# A nanobody interface with the YafY regulator

The target was the putative DNA-binding transcriptional regulator YafY from Acetobacteraceae.

Target sequence (possibly a single domain): MKIEIGKPSLPPVSITEIKQDFLMRYAGTKGESERRITVNGLNGEQLPNGEIRILTIKAFCHERNSPRSFKASSVKELIVPETGEVVTDILKWFREQEQ

Starting nanobody sequence: QVQLVETGGGLVQPGGSLRLSCTASGFTFGDYYMRWVRQAPGKGLEWLSGIFLDGTVTTYADSVKGRFTISRDNAKNTLYLQMNSLQPDDTAVYFCAALDFSGARAPGSYPPKDYWGQGTQVTVSS

Modelled complex:
Amino acid sequence: MKIEIGKPSLPPVSITEIKQDFLMRYAGTKGESERRITVNGLNGEQLPNGEIRILTIKAFCHERNSPRSFKASSVKELIVPETGEVVTDILKWFREQEQ
Amino acid sequence: QVQLVETGGGLVQPGGSLRLSCTASGFTFGDYYMRWVRQAPGKGLEWLSGIFLDGTVTTYADSVKGRFTISRDNAKNTLYLQMNSLQPDDTAVYFCAALDFSGARAPGSYPPKDYWGQGTQVTVSS
């Protein structure tokens, strides 16, 4: 019998009740692809300084016609279709929409 | 040096069709998010459609979905808008716009730069 005590994990964060279409260039395991996604959630962790780091983007992928979780670190571009706004911090962008 | 030139506008009867072209020069066309935007007389800008880098991903405003088709030919540096079932309220100046976000990827990069053509007039009238 082997008992291992792992490192403490950072507090998980889940952001829900959001909805937005983006154009995304994504570097998946099979290479880069272009997607239209409808984001409906974000998952991440709270850093020791209190800031939130987003790790995954939950979205409906229109090219796959299915829900998917995208690694935030694999997103190359994220663009608001109507305005062409380039989004580099997706959580900050959603927060600005509620003001 | 960077140039977008719209062509294909004109006068058309209600129910008719037009195909607009936007020819680009001075940049690598395939690195740009391309859009069509129009301005009716006395109105603000209305976004119509966008097409992502390789042309496989498109999006449309509800007002034109089903009637307008955006496409691009990256080998010819050309963006297209096929407009069908045109009505008098489609009368406007039609602009293409190119967003250069390639520079925004690098540290210390300049802000994304948006380039606009001069527009082409579309008039739908009996």

All structures and outcomes described here were computed by prediction, and none was measured in an assay.

## The base of CDR3

The first step was L99S, near the beginning of the binder's CDR3 (residues are numbered sequentially along each chain). Its predicted effect on binding was favorable. Leucine had packed against target I79 and G84, whereas serine only grazed target T83 and G84. Meanwhile, binder R35 gained a hydrogen bond to the backbone of target E82 and packed on target T83. In this background, the smaller side chain may have let that target loop settle against the binder. The variant became the reference, the best design so far and the basis for the next substitution.

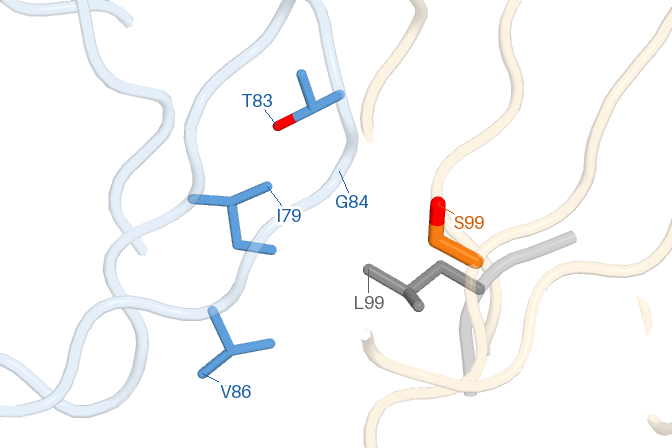
L99S beside target I79, T83, G84 and V86, with the old side chain in gray, the new one in orange and target residues in blue. Throughout, dashed lines are the polar contacts of just the one model drawn; the text goes by what most predictions agree on, which may be fewer bonds.

## The three CDRs and the target's strands

After F52P in CDR2, the binder was predicted to hold the target far more loosely than the reference did. Phenylalanine had lain across target L23, M24, R25, E34 and I79, all in strands, and the proline variant could not be placed with confidence. Proline offers no broad, flat face and also constrains the backbone, and either could have accounted for the loss. F52 stayed.

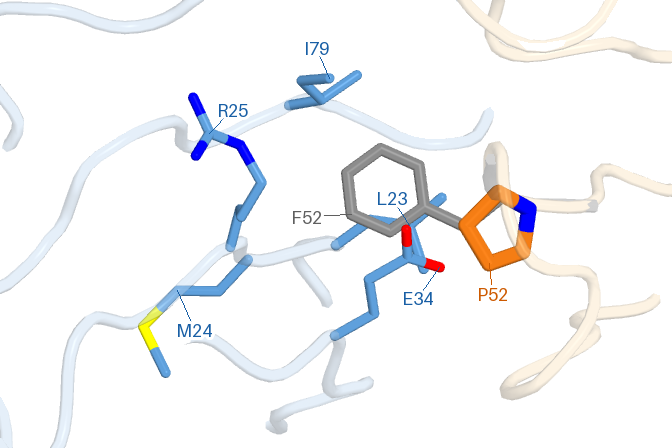
F52P laid onto the earlier design's pose, with target L23, M24, R25, E34 and I79.

Introduced into CDR3, A106G was a neutral change for predicted binding and was not kept. Alanine had made no consistent contact, and glycine merely brushed target T88, so the methyl group seemed to contribute little.

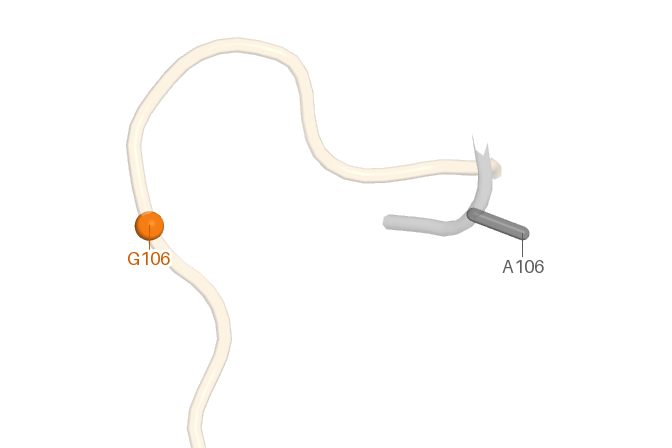
A106G with the old binder laid onto the new pose and no target residue near enough to draw.

The computed effect of Y33W, in CDR1, was strongly detrimental. Tyrosine had packed against target L23, I79, P81 and G84 while hydrogen bonding to the backbone of P81. With tryptophan, no reliable pose emerged. The larger ring system, which lacks a hydroxyl, probably could not reproduce that combination of fit and polar contact. Y33 was retained.

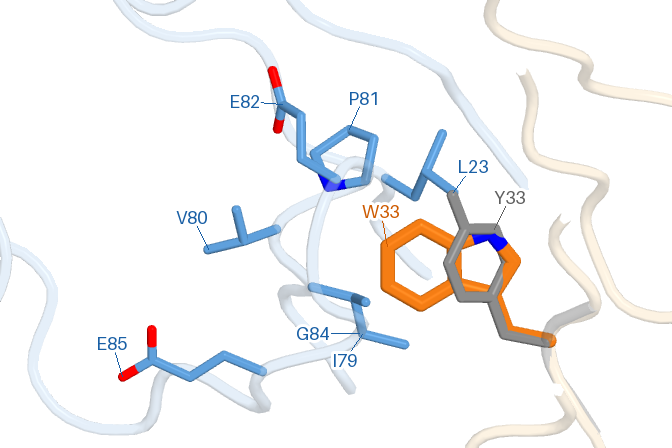
Y33W laid onto the earlier design's pose, with target residues including L23, I79, P81 and G84.

After V57N in CDR2, the modelled hold on the target was much looser than that of the reference, which stood. Valine had rested on target E34, R35, R36 and E63, while the asparagine variant had no dependable placement. Although those target residues are charged, their side chains have hydrocarbon stems, which may suit a compact nonpolar neighbor better than an amide.

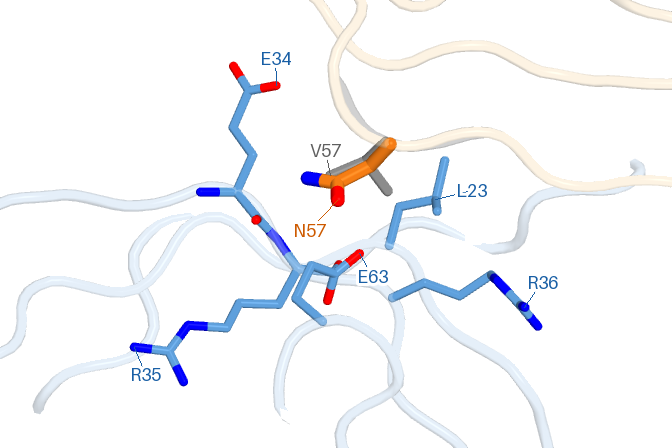
V57N laid onto the earlier design's pose, with target L23, E34, R35, R36 and E63.

At the same position, V57P was a large setback for predicted binding and was discarded. Again, valine's packing gave way to an uncertain pose. Proline is nonpolar and close to valine in size, so those properties alone appeared insufficient. Valine's branched shape, or the extended backbone it favors, probably mattered too.

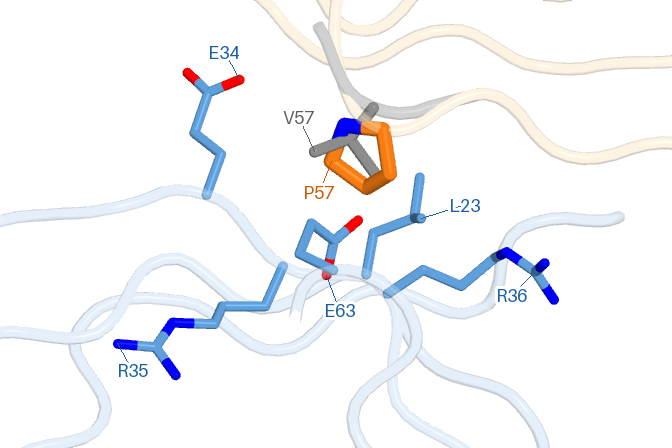
V57P laid onto the earlier design's pose, with target L23, E34, R35, R36 and E63.

The effect of A104H, in CDR3, on predicted binding was neutral. Alanine had only just reached target V86, and histidine found no lasting partner. The position seemed to lie at the margin of the site, and alanine was kept.

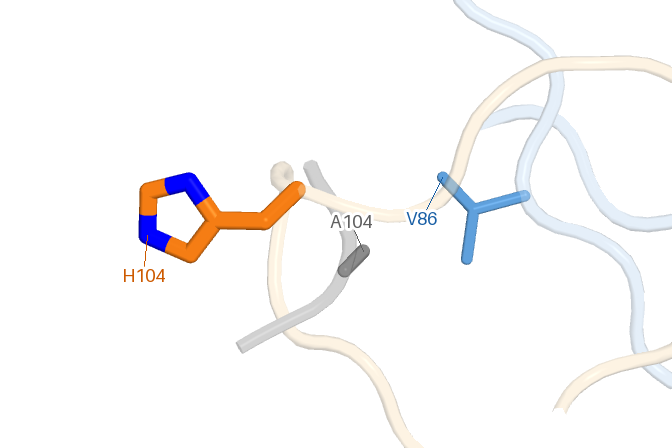
A104H shown with target V86.

After F101L, also in CDR3, the binder was expected to hold the target more tightly than the reference did. In the reference, phenylalanine packed on target I79 and V86. Leucine kept I79 and exchanged V86 for target E77, while binder P112 came to rest on target G84. A smaller aliphatic side chain may have fitted better along the strand carrying E77 and I79. F101L joined L99S in the new reference.

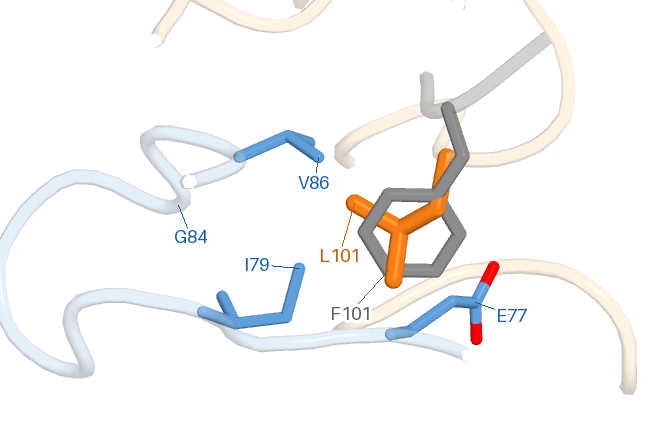
F101L shown with target E77, I79, G84 and V86.

Introduced into this binder, F52H in CDR2 was a severe setback for computed binding and was dropped. Phenylalanine had still covered target L23, M24, R25, E34 and I79, but histidine yielded no trustworthy pose. Taken with the proline result, this suggested that the patch needed a broad hydrophobic face, which a smaller, more polar aromatic ring did not supply.

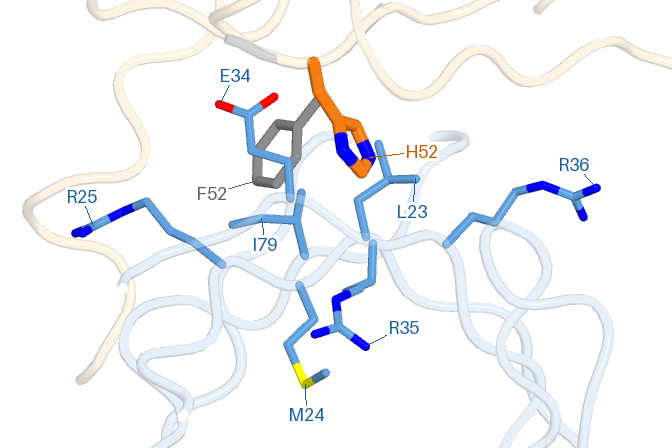
F52H laid onto the earlier design's pose, with target residues including L23, M24, R25, E34 and I79.

## The far end of CDR3

The predicted effect of P112K on binding was neutral. Proline's packing on target G84 disappeared, and lysine made no steady contact in its place. That packing therefore seemed dispensable, although the reference kept its proline.

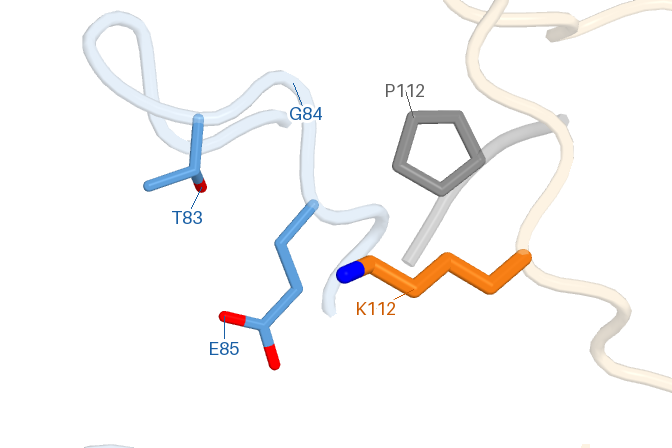
P112K shown with target T83, G84 and E85.

After Y110F, the modelled binder held on about as tightly as the reference, which remained unchanged. Neither ring engaged the target consistently. Binder P112 lost its contact with target G84, which again carried no evident cost.

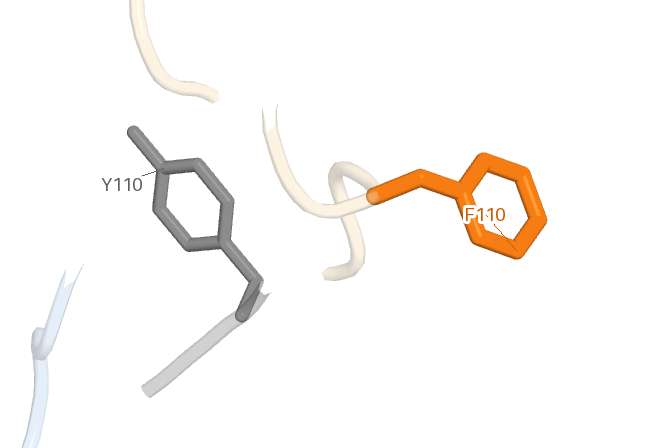
Y110F with the old binder laid onto the new pose and no target residue within drawing range.

## Target E34 and the P81–V86 loop

Introduced into CDR2, D54S was an improvement for predicted binding. Aspartate had packed on target E34 and hydrogen bonded to it through the binder's backbone, but this put two negative charges close together. Serine preserved the backbone bond and added a side-chain hydrogen bond to E34. Replacing a repelling carboxylate with a hydroxyl donor probably outweighed the accompanying losses, namely the backbone bond from binder L53 to target E34 and the packing of binder P112 on target G84. The reference now carried D54S+L99S+F101L.

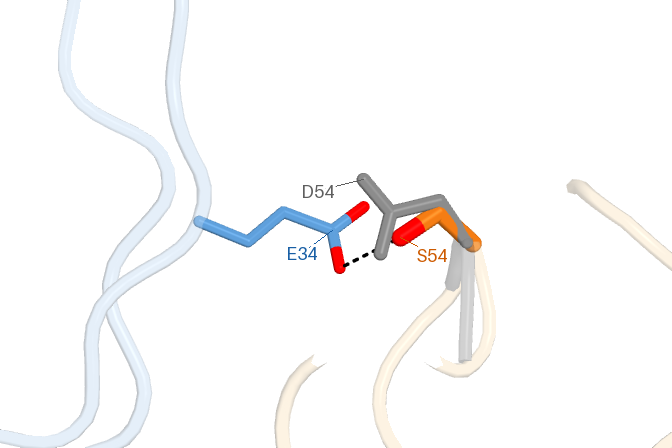
D54S shown with target E34.

The computed effect of S99F, at the base of CDR3, was detrimental. Where serine had skimmed target T83 and G84, phenylalanine packed on target G84 and V86. The added contact did not itself explain the decline, though a bulky ring may have hindered the seating of the target loop. Serine stayed.

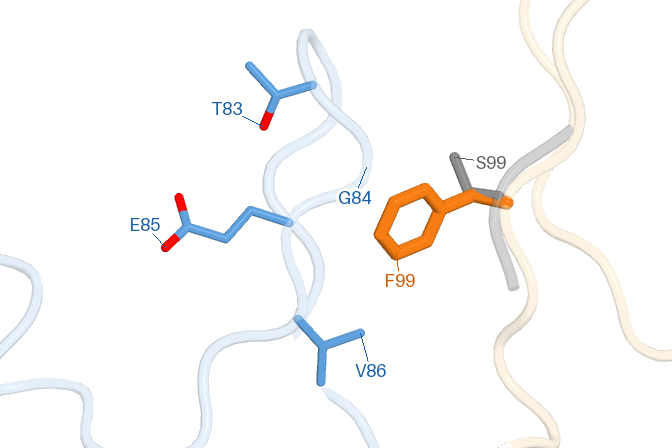
S99F shown with target T83, G84, E85 and V86.

After Y33V in CDR1, the binder was predicted to hold on far more loosely than the reference. Tyrosine's packing on target L23, I79, P81 and G84 shrank to a glancing touch on L23, and its hydrogen bond to the P81 backbone vanished. The pose shifted, with binder T58 forming a backbone hydrogen bond to target R36 and binder T59 packing on the same residue. These contacts apparently could not compensate for a side chain too short to reach the loop, and the variant was set aside.

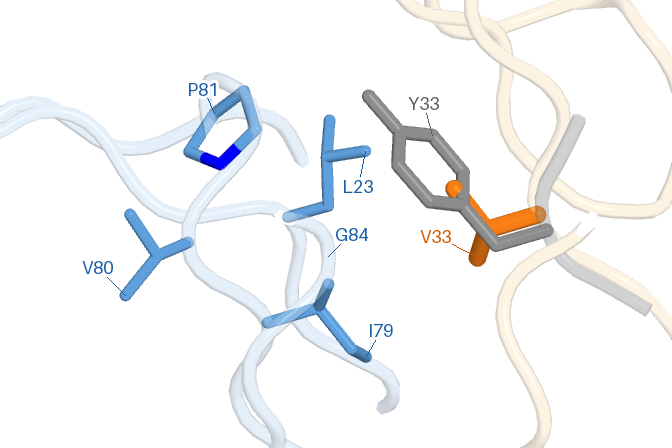
Y33V shown with target L23, I79, V80, P81 and G84.

Introduced into this binder, S99L restored the starting CDR3 residue and was a neutral change for predicted binding. Serine's light contacts gave way to packing on target G84. Binder R35 lost its hydrogen bonds to the backbone of target E82 and T83, along with its packing on T83, while binder L53 regained its backbone bond to target E34. These changes may have offset each other. Serine was kept, but its earlier advantage over leucine seemed to depend on context, since it was no longer apparent with D54S+F101L present.

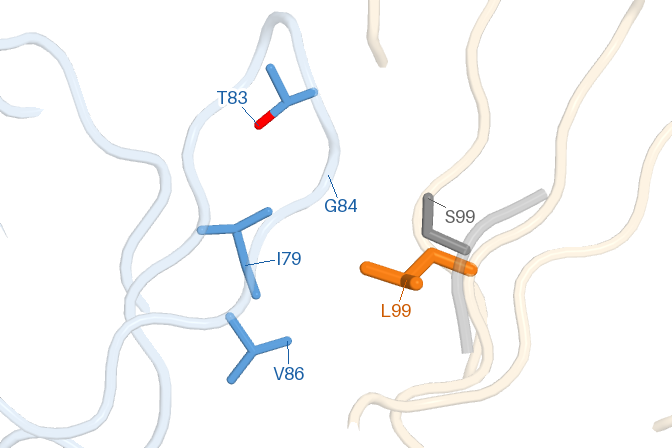
S99L shown with target I79, T83, G84 and V86.

The effect of Y33M, in CDR1, on modelled binding was detrimental. Methionine still packed on target L23 and P81, but it lacked tyrosine's contacts with target I79 and G84 and its hydrogen bond. Elsewhere, binder L53 gained a backbone bond to target E34, and binder T59 and S99 packed on target R36 and G84, respectively. A long, flexible side chain seemed to replace part of the ring's packing, which could explain a milder penalty than with valine or tryptophan. Tyrosine remained in the reference.

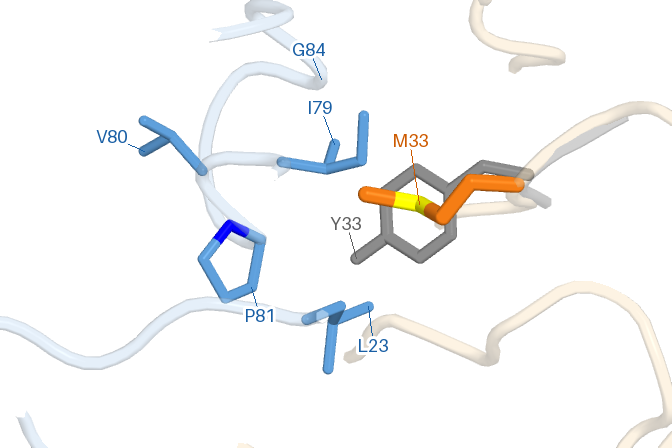
Y33M shown with target L23, I79, V80, P81 and G84.

## The margins of CDR2 and CDR3

After Y110F was tried again in CDR3, now alongside D54S, the expected hold on the target was about as tight as that of the reference. Neither residue made a persistent contact, so the hydroxyl appeared to play no part in recognition. The substitution was not carried forward.

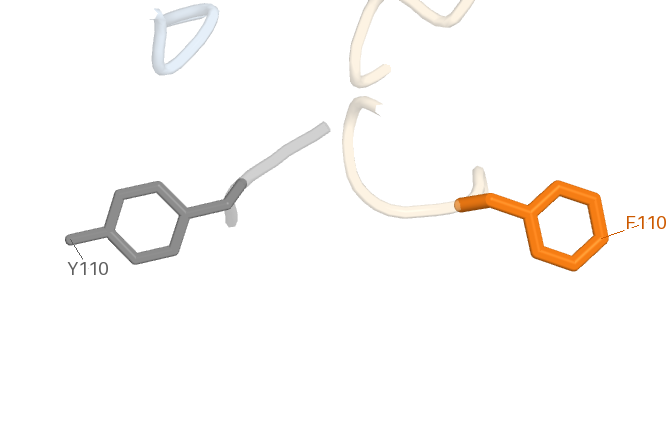
Y110F with the old binder laid onto the new pose and no target residue close enough to appear.

Introduced into CDR2, G55F was a major setback for predicted binding. Glycine had lightly touched target E34, and phenylalanine made no stable contact at all. In addition, binder F52 lost its packing on target R25, and binder L101 lost its packing on target E77. Glycine permits backbone conformations that other residues disfavor, so replacing it may have reshaped CDR2 and disturbed the wider fit. G55 was retained.

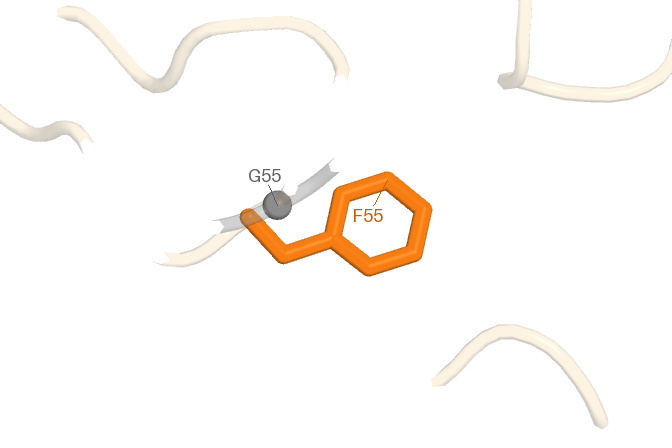
G55F, with no target residue near enough to draw.

The computed effect of P107G, in CDR3, was neutral. Proline had no regular contact, whereas glycine formed a backbone hydrogen bond to target T88. Binder G108 also gained backbone-to-backbone bonds with target T88 and D89, and binder S109 hydrogen bonded to target E85. The contacts did not explain the absence of a gain, although the cost of ordering a more flexible loop can cancel the benefit of new bonds. The reference was unchanged.

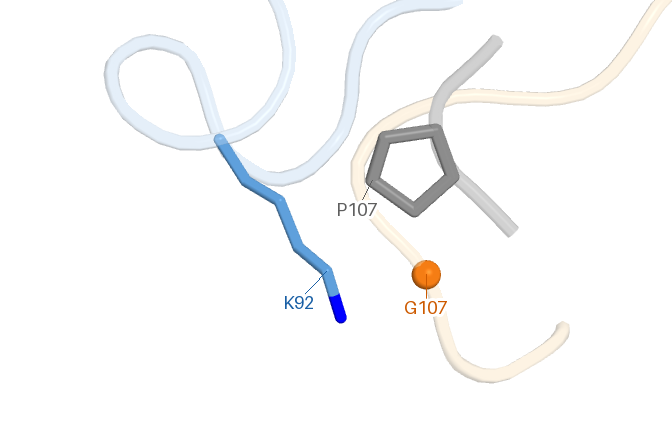
P107G with the old binder laid onto the new pose, shown with target K92.

## The interface as a whole

The best design carried D54S+L99S+F101L. Its predicted binding was far better than that of the starting nanobody, and its interface was modelled with confidence.

Final sequence: QVQLVETGGGLVQPGGSLRLSCTASGFTFGDYYMRWVRQAPGKGLEWLSGIFLSGTVTTYADSVKGRFTISRDNAKNTLYLQMNSLQPDDTAVYFCAASDLSGARAPGSYPPKDYWGQGTQVTVSS

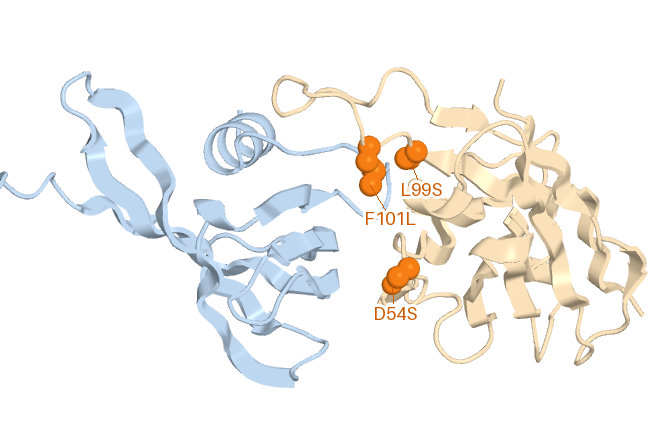
The whole final complex, with the target in pale blue, the binder in pale orange and the side chains that differ from the start as orange spheres.

The predictions favored a binder anchored by Y33, F52 and V57. Tyrosine at 33 joined packing on target L23, I79, P81 and G84 with a hydrogen bond to the target backbone. Phenylalanine at 52 laid a broad hydrophobic face on the target's strands, and valine at 57 set a compact, branched side chain against target E34, R35, R36 and E63. Every replacement tried at these positions weakened predicted binding. Binder R35, W47 and T59 also engaged the target's P81–T83 stretch, but they were never varied.

Around these anchors, the predictions favored a small, uncharged hydrogen bond donor at binder position 54 and leucine over phenylalanine at 101. Serine suited position 99, although leucine did about as well in the final background. They disfavored a negative charge at 54 beside target E34, and a bulky ring at 99 or in place of G55. Substitutions at binder positions 104, 106, 107, 110 and 112 made little predicted difference, even when they added hydrogen bonds.